The target is an L,D-TPase catalytic domain-containing protein from Cyanophyceae.

Target sequence: MSTKRIKISLGSNAKGTLECVGFEEFSCLGKKDAPYKTDVTVKGEVGVDKFSTRRSSEFQVDLNWVIVMDGNKGYWIHEGDVGRRSSAGCINLIAEDAKKVYGWVDGRTRITITAPWL

Starting minibinder sequence: MLSKEEVLDKLIKKINEVAKDSEVTVSEELKKYGRKIAKAKEEYIKKKGGKKELEKALNEFLAALMYADVSADDAKELAKLAKLAIKVIKQ

The two are predicted to dock like this:
Amino acid sequence: MSTKRIKISLGSNAKGTLECVGFEEFSCLGKKDAPYKTDVTVKGEVGVDKFSTRRSSEFQVDLNWVIVMDGNKGYWIHEGDVGRRSSAGCINLIAEDAKKVYGWVDGRTRITITAPWL
Amino acid sequence: MLSKEEVLDKLIKKINEVAKDSEVTVSEELKKYGRKIAKAKEEYIKKKGGKKELEKALNEFLAALMYADVSADDAKELAKLAKLAIKVIKQ
Repeated sequence: MSTKRIKISLGSNAKGTLECVGFEEFSCLGKKDAPYKTDVTVKGEVGVDKFSTRRSSEFQVDLNWVIVMDGNKGYWIHEGDVGRRSSAGCINLIAEDAKKVYGWVDGRTRITITAPWL
Repeated sequence: MLSKEEVLDKLIKKINEVAKDSEVTVSEELKKYGRKIAKAKEEYIKKKGGKKELEKALNEFLAALMYADVSADDAKELAKLAKLAIKVIKQ
């Protein structure tokens, strides 16, 4: 059983791809010049920090299919609008894709993030 | 402690400051939210009504900050002011 890996590749406009290695690749949206930690994990050996719904206290909205990145605790992966100019830092996926990634990840999944400003 | 009007004015001022330094499309969107909040503020202050409309405008703005193409520091300050505004008008 190999460790699961997500590769997030963002372009200069913060649009890019999120690849679940060996499964599927999805379009995603991030934030230009955000100081992402580039080698992190989905949190939690026990009590995995993924939530079908979680409230963002910063923006007072409920977010769906949330995955917390251990080294990027202020930035989550979640369902959102990937067609916008930017996020506030979180990595957005459309609903169908966010649900697939949510179901695929486990507490040992490694995440790498690349972007021109990192 | 700042009054309800002072908090709302501070938020509107910050929106306009960020809009002034933003790319044209971003600036226009921010100014649109600022005008909507300012109009709702006037009705709330003047008529003792329209609280729900003001709350709606503030919550719509706060949610929109999730996608705002502004600096992280500006987004954080705008969100802080918007949340404070929502808090004070609910009292």

Nothing here has been tested at the bench: all structures and all effects on binding are computed predictions.

## Step 1: Y67F and D69R

Together, Y67F and D69R render the binder far less sticky toward the target in the model. In the parent, the best design so far, binder Y67 on helix 3 rests against target D81 and R84 and hydrogen-bonds to N92 and the D81 backbone. Binder D69, in the following loop, lies against target R85 and S86 and forms a salt bridge with R85. The variant has no reliable pose. Phenylalanine lacks the hydroxyl and arginine brings like charges together, so either substitution could be responsible.

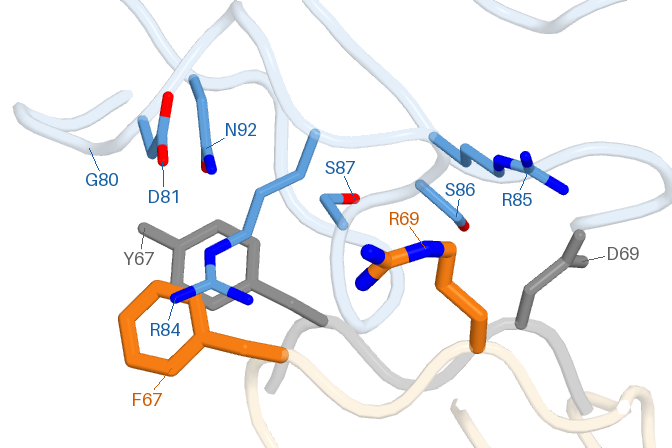
Y67F and D69R near target D81, R84, R85, S86 and N92, with old side chains in gray, new ones in orange and target residues in blue. Each close-up shows one of several predicted models, with close polar atoms joined by dashes; the text goes by what most predictions agree on, which may be fewer bonds.

## Step 2: L62E and L65K

Once L62E and L65K are introduced, the design is predicted to become a much weaker binder. Both leucines sit on helix 3 and touch target F59, with L62 also reaching Q60. The model cannot place the variant with confidence, plausibly because charged groups make poor neighbors for an aromatic ring that had a hydrophobic covering.

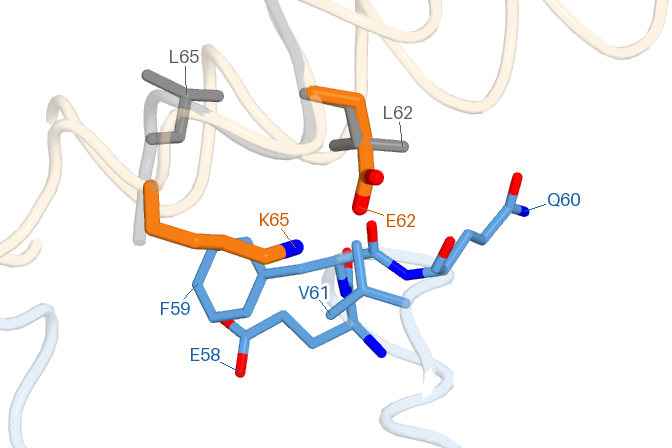
L62E and L65K overlaid on the parent's pose, with target E58, F59, Q60 and V61.

## Step 3: K83R

The K83R variant's predicted binding outperforms the parent's. On helix 4, the lysine hydrogen-bonds to the backbone of target S57 and E58 and leans on E58 and Q60. Arginine keeps only the interactions with E58 in this structure, so the contacts do not explain the gain, although its broad guanidinium group may suit a backbone carbonyl well. K83R is carried forward.

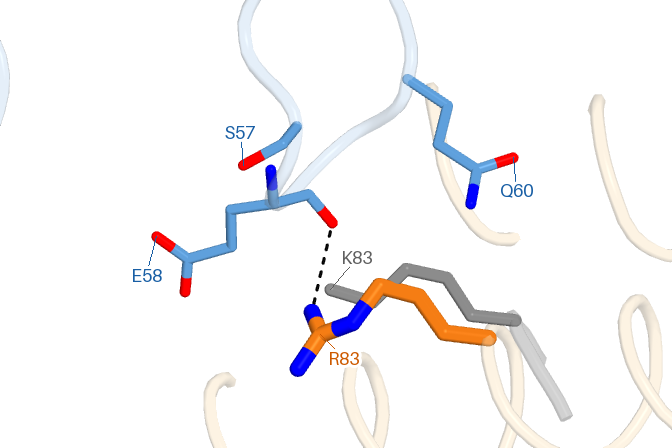
K83R beside target S57, E58 and Q60.

## Step 4: M66V and D69T

In this step, M66V and D69T leave the binder with a far lower predicted affinity. Binder M66 on helix 3 nestles against target F59 and V61, and its backbone hydrogen-bonds to that of target A88. Valine has less reach, while threonine at 69 removes the charge that pairs with target R85. No dependable pose emerges, and this pair alone cannot separate the two effects.

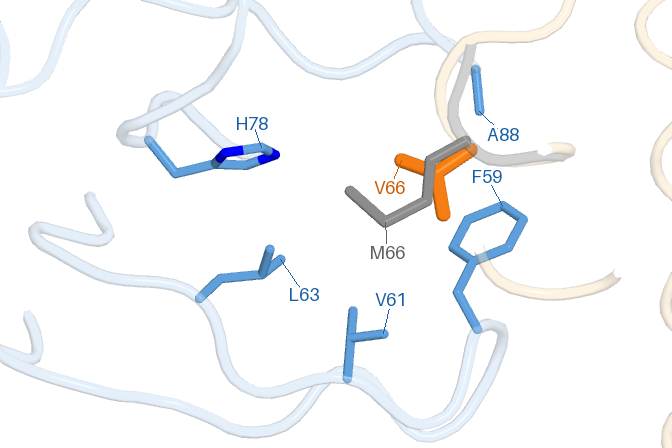
M66V overlaid on the parent's pose, with target F59, V61, L63 and A88.

## Step 5: D69P

With D69P in place, the design is expected to bind much more weakly, and its position on the target becomes uncertain. Proline cannot reproduce the aspartate's salt bridge to target R85, and it also restricts the loop backbone. Both the lost charge and an altered loop shape are possible causes.

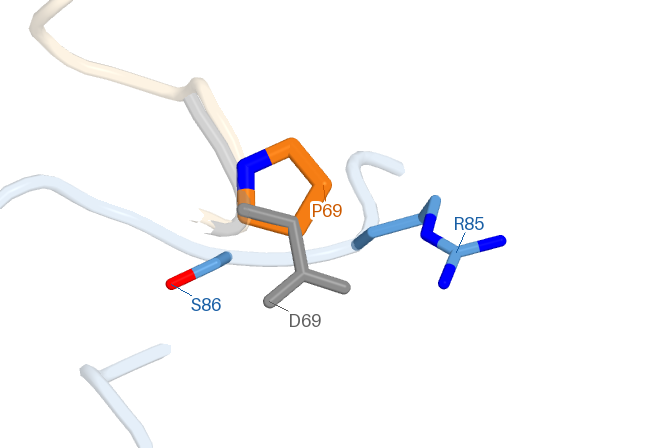
D69P overlaid on the parent's pose, with target R85 and S86.

## Step 6: L65A

The L65A variant falls far short of the parent in computed binding. Trimming the leucine to a methyl group removes most of the side chain that touches target F59, and no trustworthy pose remains. Since no charge is added this time, the bulk of binder L65 itself seems important.

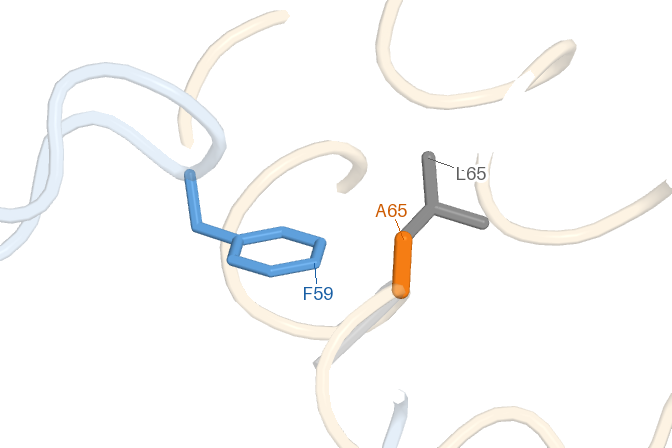
L65A next to target F59.

## Step 7: D69G

D69G makes the modelled binder far less sticky. Glycine leaves no side chain to meet target R85 and S86, and the model again fails to settle on a pose. Flexible glycine fares as badly as rigid proline, which suggests that what both lack, the aspartate side chain, is what matters.

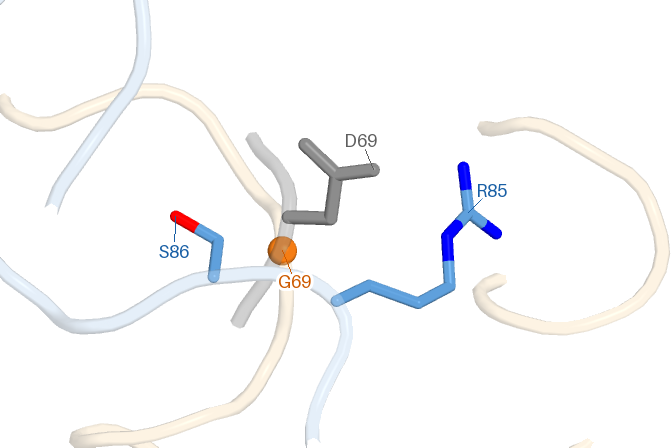
D69G next to target R85 and S86.

## Step 8: M66V

Once M66V is introduced by itself, the prediction is a much weaker binder with no well-defined pose. This substitution is therefore enough to produce a loss like that in step 4, which says little about D69T. Short, β-branched valine probably cannot reach across target F59 and V61 as methionine does, and it is also less comfortable in a helix.

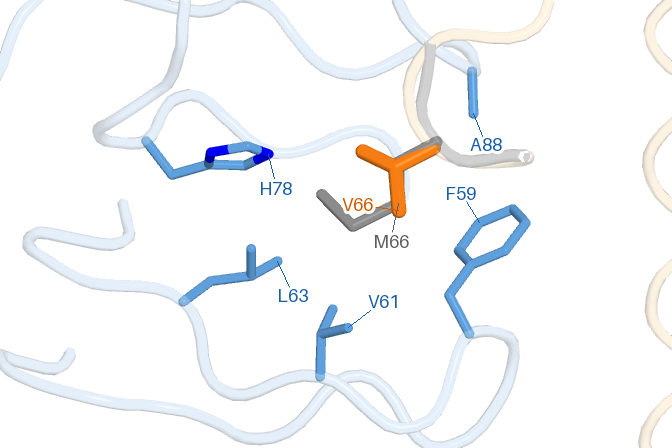
M66V with target F59, V61, L63 and A88.

## Step 9: E23W and M66L

The variant with E23W and M66L underperforms the parent by a wide margin in predicted binding. Binder E23, in a loop, forms a salt bridge with target R85, whereas tryptophan finds no lasting contact. Leucine at 66 preserves the packing on target F59 and V61 and the backbone bond to A88. The lost salt bridge is the more visible explanation, but a poorer fit of leucine cannot be excluded.

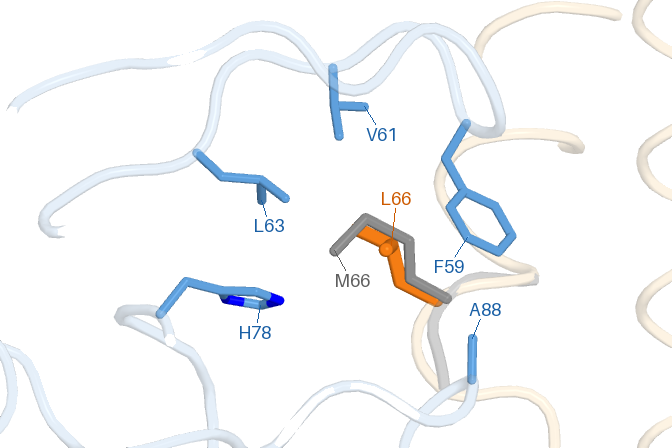
M66L with target F59, V61, L63 and A88.

## Step 10: V70I

In the model, V70I renders the binder neither more nor less sticky. This loop residue hydrogen-bonds to target K31 through its backbone, and isoleucine does the same. A main-chain interaction would be expected to tolerate such a modest side-chain change. The parent keeps V70.

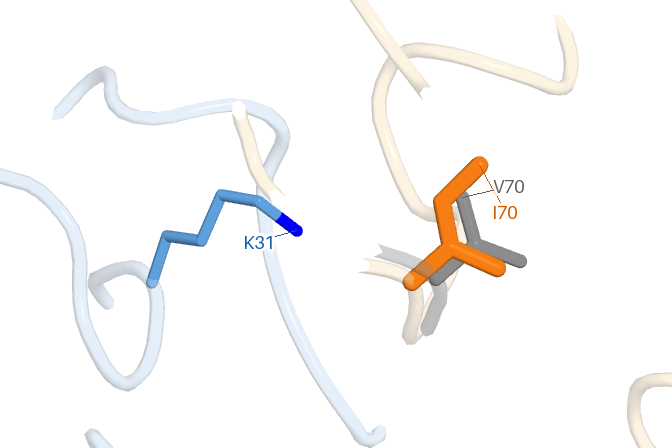
V70I beside target K31.

## Step 11: V26A

With V26A, the design is predicted to bind about as tightly as before. In the current parent, this valine on helix 2 only grazes target R85, and alanine makes no persistent contact. That marginal touch apparently contributes little. The substitution is not kept.

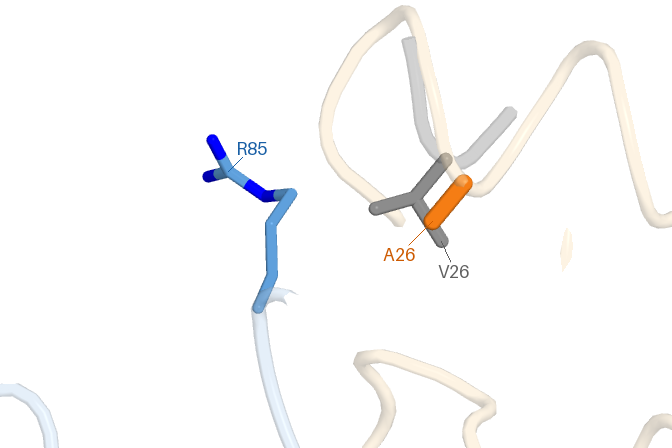
V26A near target R85.

## Step 12: L62I

The L62I variant's computed binding trails the parent's. Leucine lies against both target F59 and Q60, while isoleucine retains only F59. The two side chains are equal in size and similarly hydrophobic, so the loss probably comes from shape, with isoleucine branching closer to the backbone.

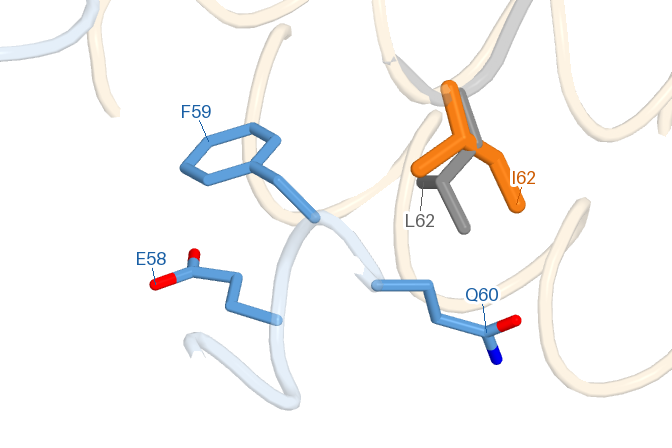
L62I with target E58, F59 and Q60.

## Step 13: L65M and R83H

L65M and R83H together make the binder far less sticky in the prediction, and it cannot be positioned reliably. Methionine is a more flexible partner for target F59 than leucine, and histidine is shorter than the arginine that reaches the backbone of target E58 and is usually uncharged. Neither is tried alone, so the loss belongs to the pair.

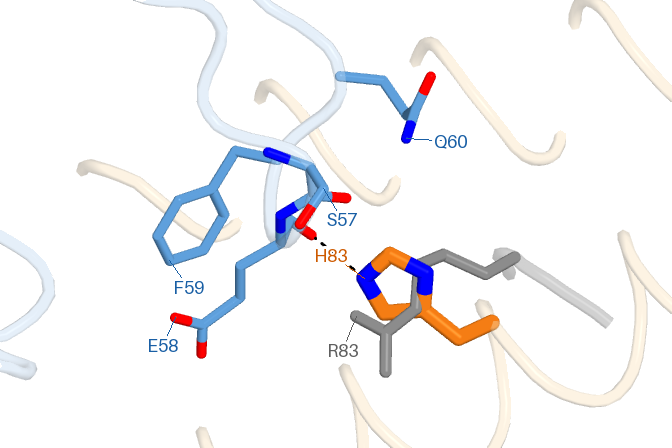
R83H with target S57, E58, F59 and Q60.

## Step 14: L62S

Once L62S is made, the design is expected to be a weaker binder. Serine gains a hydrogen bond to the backbone of target F59 but gives up the leucine's packing on F59 and Q60. The new bond does not appear to compensate. As with L62I, the decline accompanies a loss of contact with Q60.

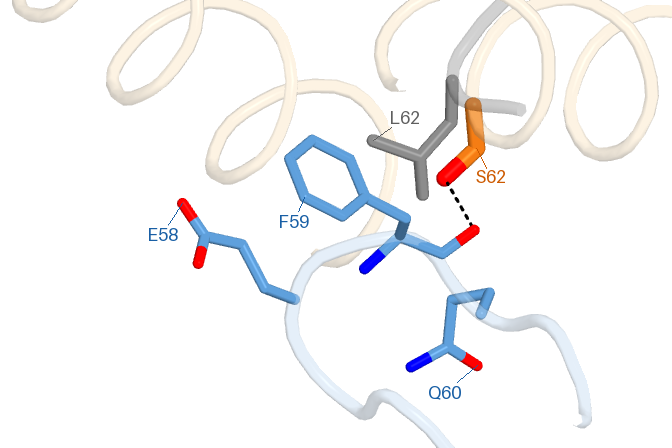
L62S with target E58, F59 and Q60.

## Step 15: A63Y

The A63Y variant's predicted binding parallels the parent's. Binder A63 on helix 3 just brushes target F59 and V61, and tyrosine rests more fully on V61. There seems to be room for a ring here, but the added contact brings no clear benefit, and alanine stays.

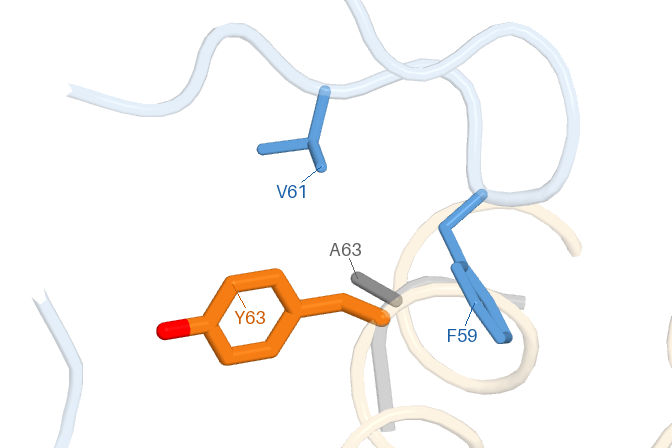
A63Y near target F59 and V61.

## Step 16: A79T

A79T lowers the binder's modelled affinity for the target. The alanine, on helix 4, lightly touches target E58 and F59, whereas threonine presses on E58 and no longer meets F59. The larger, branched side chain may fit this spot poorly, though the contacts give no firm reason.

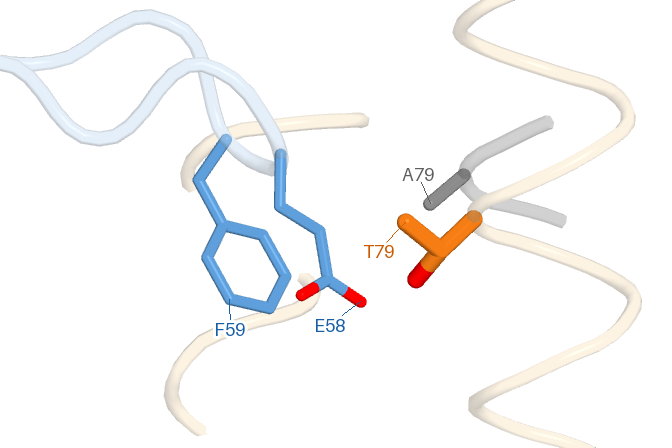
A79T beside target E58 and F59.

## Step 17: N59H and I86V

Once N59H and I86V are introduced, the design becomes a tighter binder in the prediction. Binder N59 on helix 3 and I86 on helix 4 both skim target Q60. Histidine now packs against it, while valine stays as marginal as isoleucine was. The flat ring may give Q60 a better surface, but neither substitution is isolated, so they share the credit. Both are carried forward.

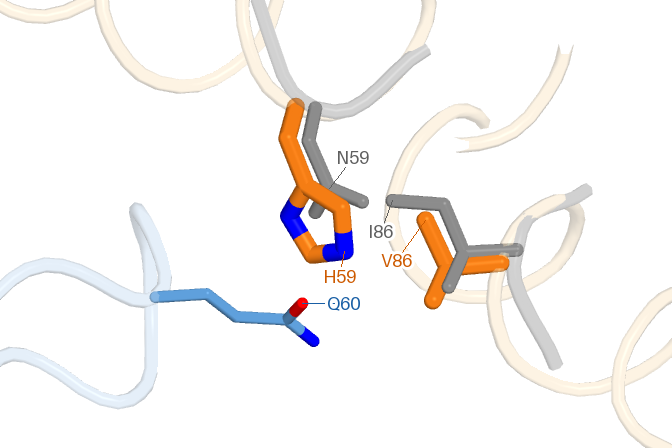
N59H and I86V around target Q60.

## Step 18: Y67T

The Y67T variant lags far behind the parent in predicted binding. Here the tyrosine contacts target L29, D81 and R84 and hydrogen-bonds to the D81 backbone. Threonine keeps only the R84 contact, and a new salt bridge between binder E29 and target R84 does not rescue the design. Threonine has a hydroxyl too, but presumably needs the ring's length and surface to serve this site.

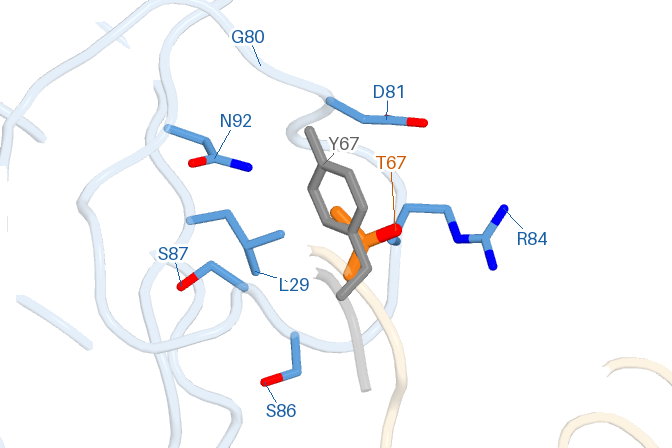
Y67T with target L29, D81, R84 and N92.

## Step 19: A75T

In this step, A75T renders the binder stickier, according to the model. Alanine at this helix 4 position has no consistent contact with the target, whereas threonine reaches F59. The added bulk likely extends the binder's coverage of that ring. Compare A79T, where the same exchange loses touch with F59 and fares worse. A75T is kept.

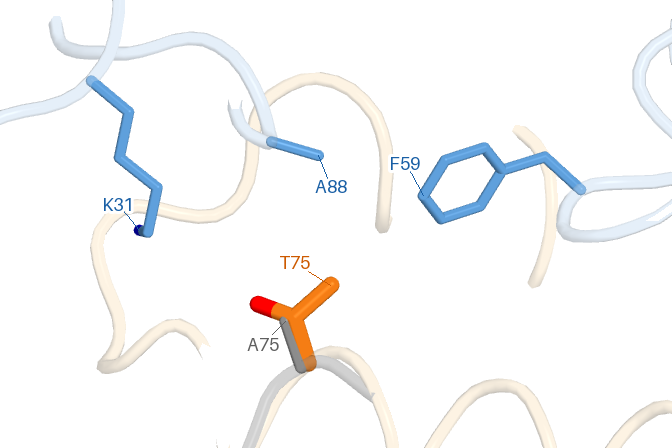
A75T with target K31, F59 and A88.

## What the target wants

The best design combines K83R, N59H, I86V and A75T. Its predicted binding is far better than the starting design's, and its interface is modelled with confidence.

Final sequence: MLSKEEVLDKLIKKINEVAKDSEVTVSEELKKYGRKIAKAKEEYIKKKGGKKELEKALHEFLAALMYADVSADDTKELAKLARLAVKVIKQ

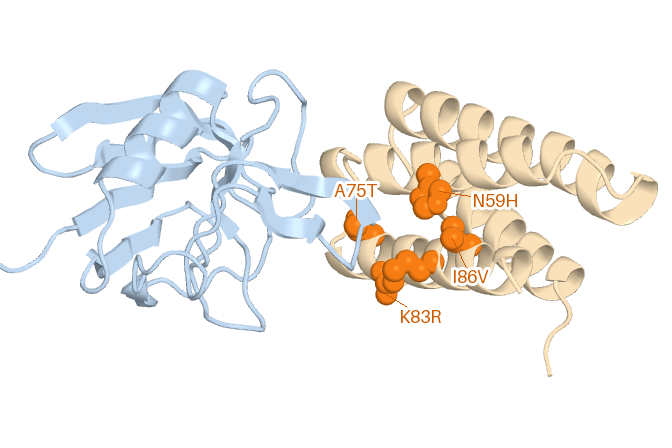
The whole final complex, with the target in pale blue, the binder in pale orange and the side chains that differ from the start as orange spheres.

The predictions favor a close, mostly hydrophobic fit around target F59, supplied by binder L62, L65, M66, T75 and A79. They prefer leucine at 62 and 65, the long methionine at 66, threonine at 75 and the small alanine at 79. M66 also covers target V61 and L63 and shares a backbone hydrogen bond with A88. Nearby, the model favors arginine over lysine at binder 83, against target E58, and the pairing of binder H59 and V86 beside target Q60.

Along the target loop from D81 to S86, the predictions favor tyrosine at binder 67, which also reaches target L29 and N92, and acidic residues facing R85. Binder D69 ends up packing on target R85 and S86 without its earlier salt bridge, so its shape may matter as well as its charge. Binder E23 keeps its bridge, though its importance is inferred only from a double substitution. Binder positions 26, 63 and 70 tolerate the replacements tried.

The computed results argue against shrinking binder L65, M66 or Y67, reshaping L62, enlarging A79, replacing D69 with proline or glycine, or putting charges at 62 and 65 together. They favor preserving these anchors while making modest adjustments around them.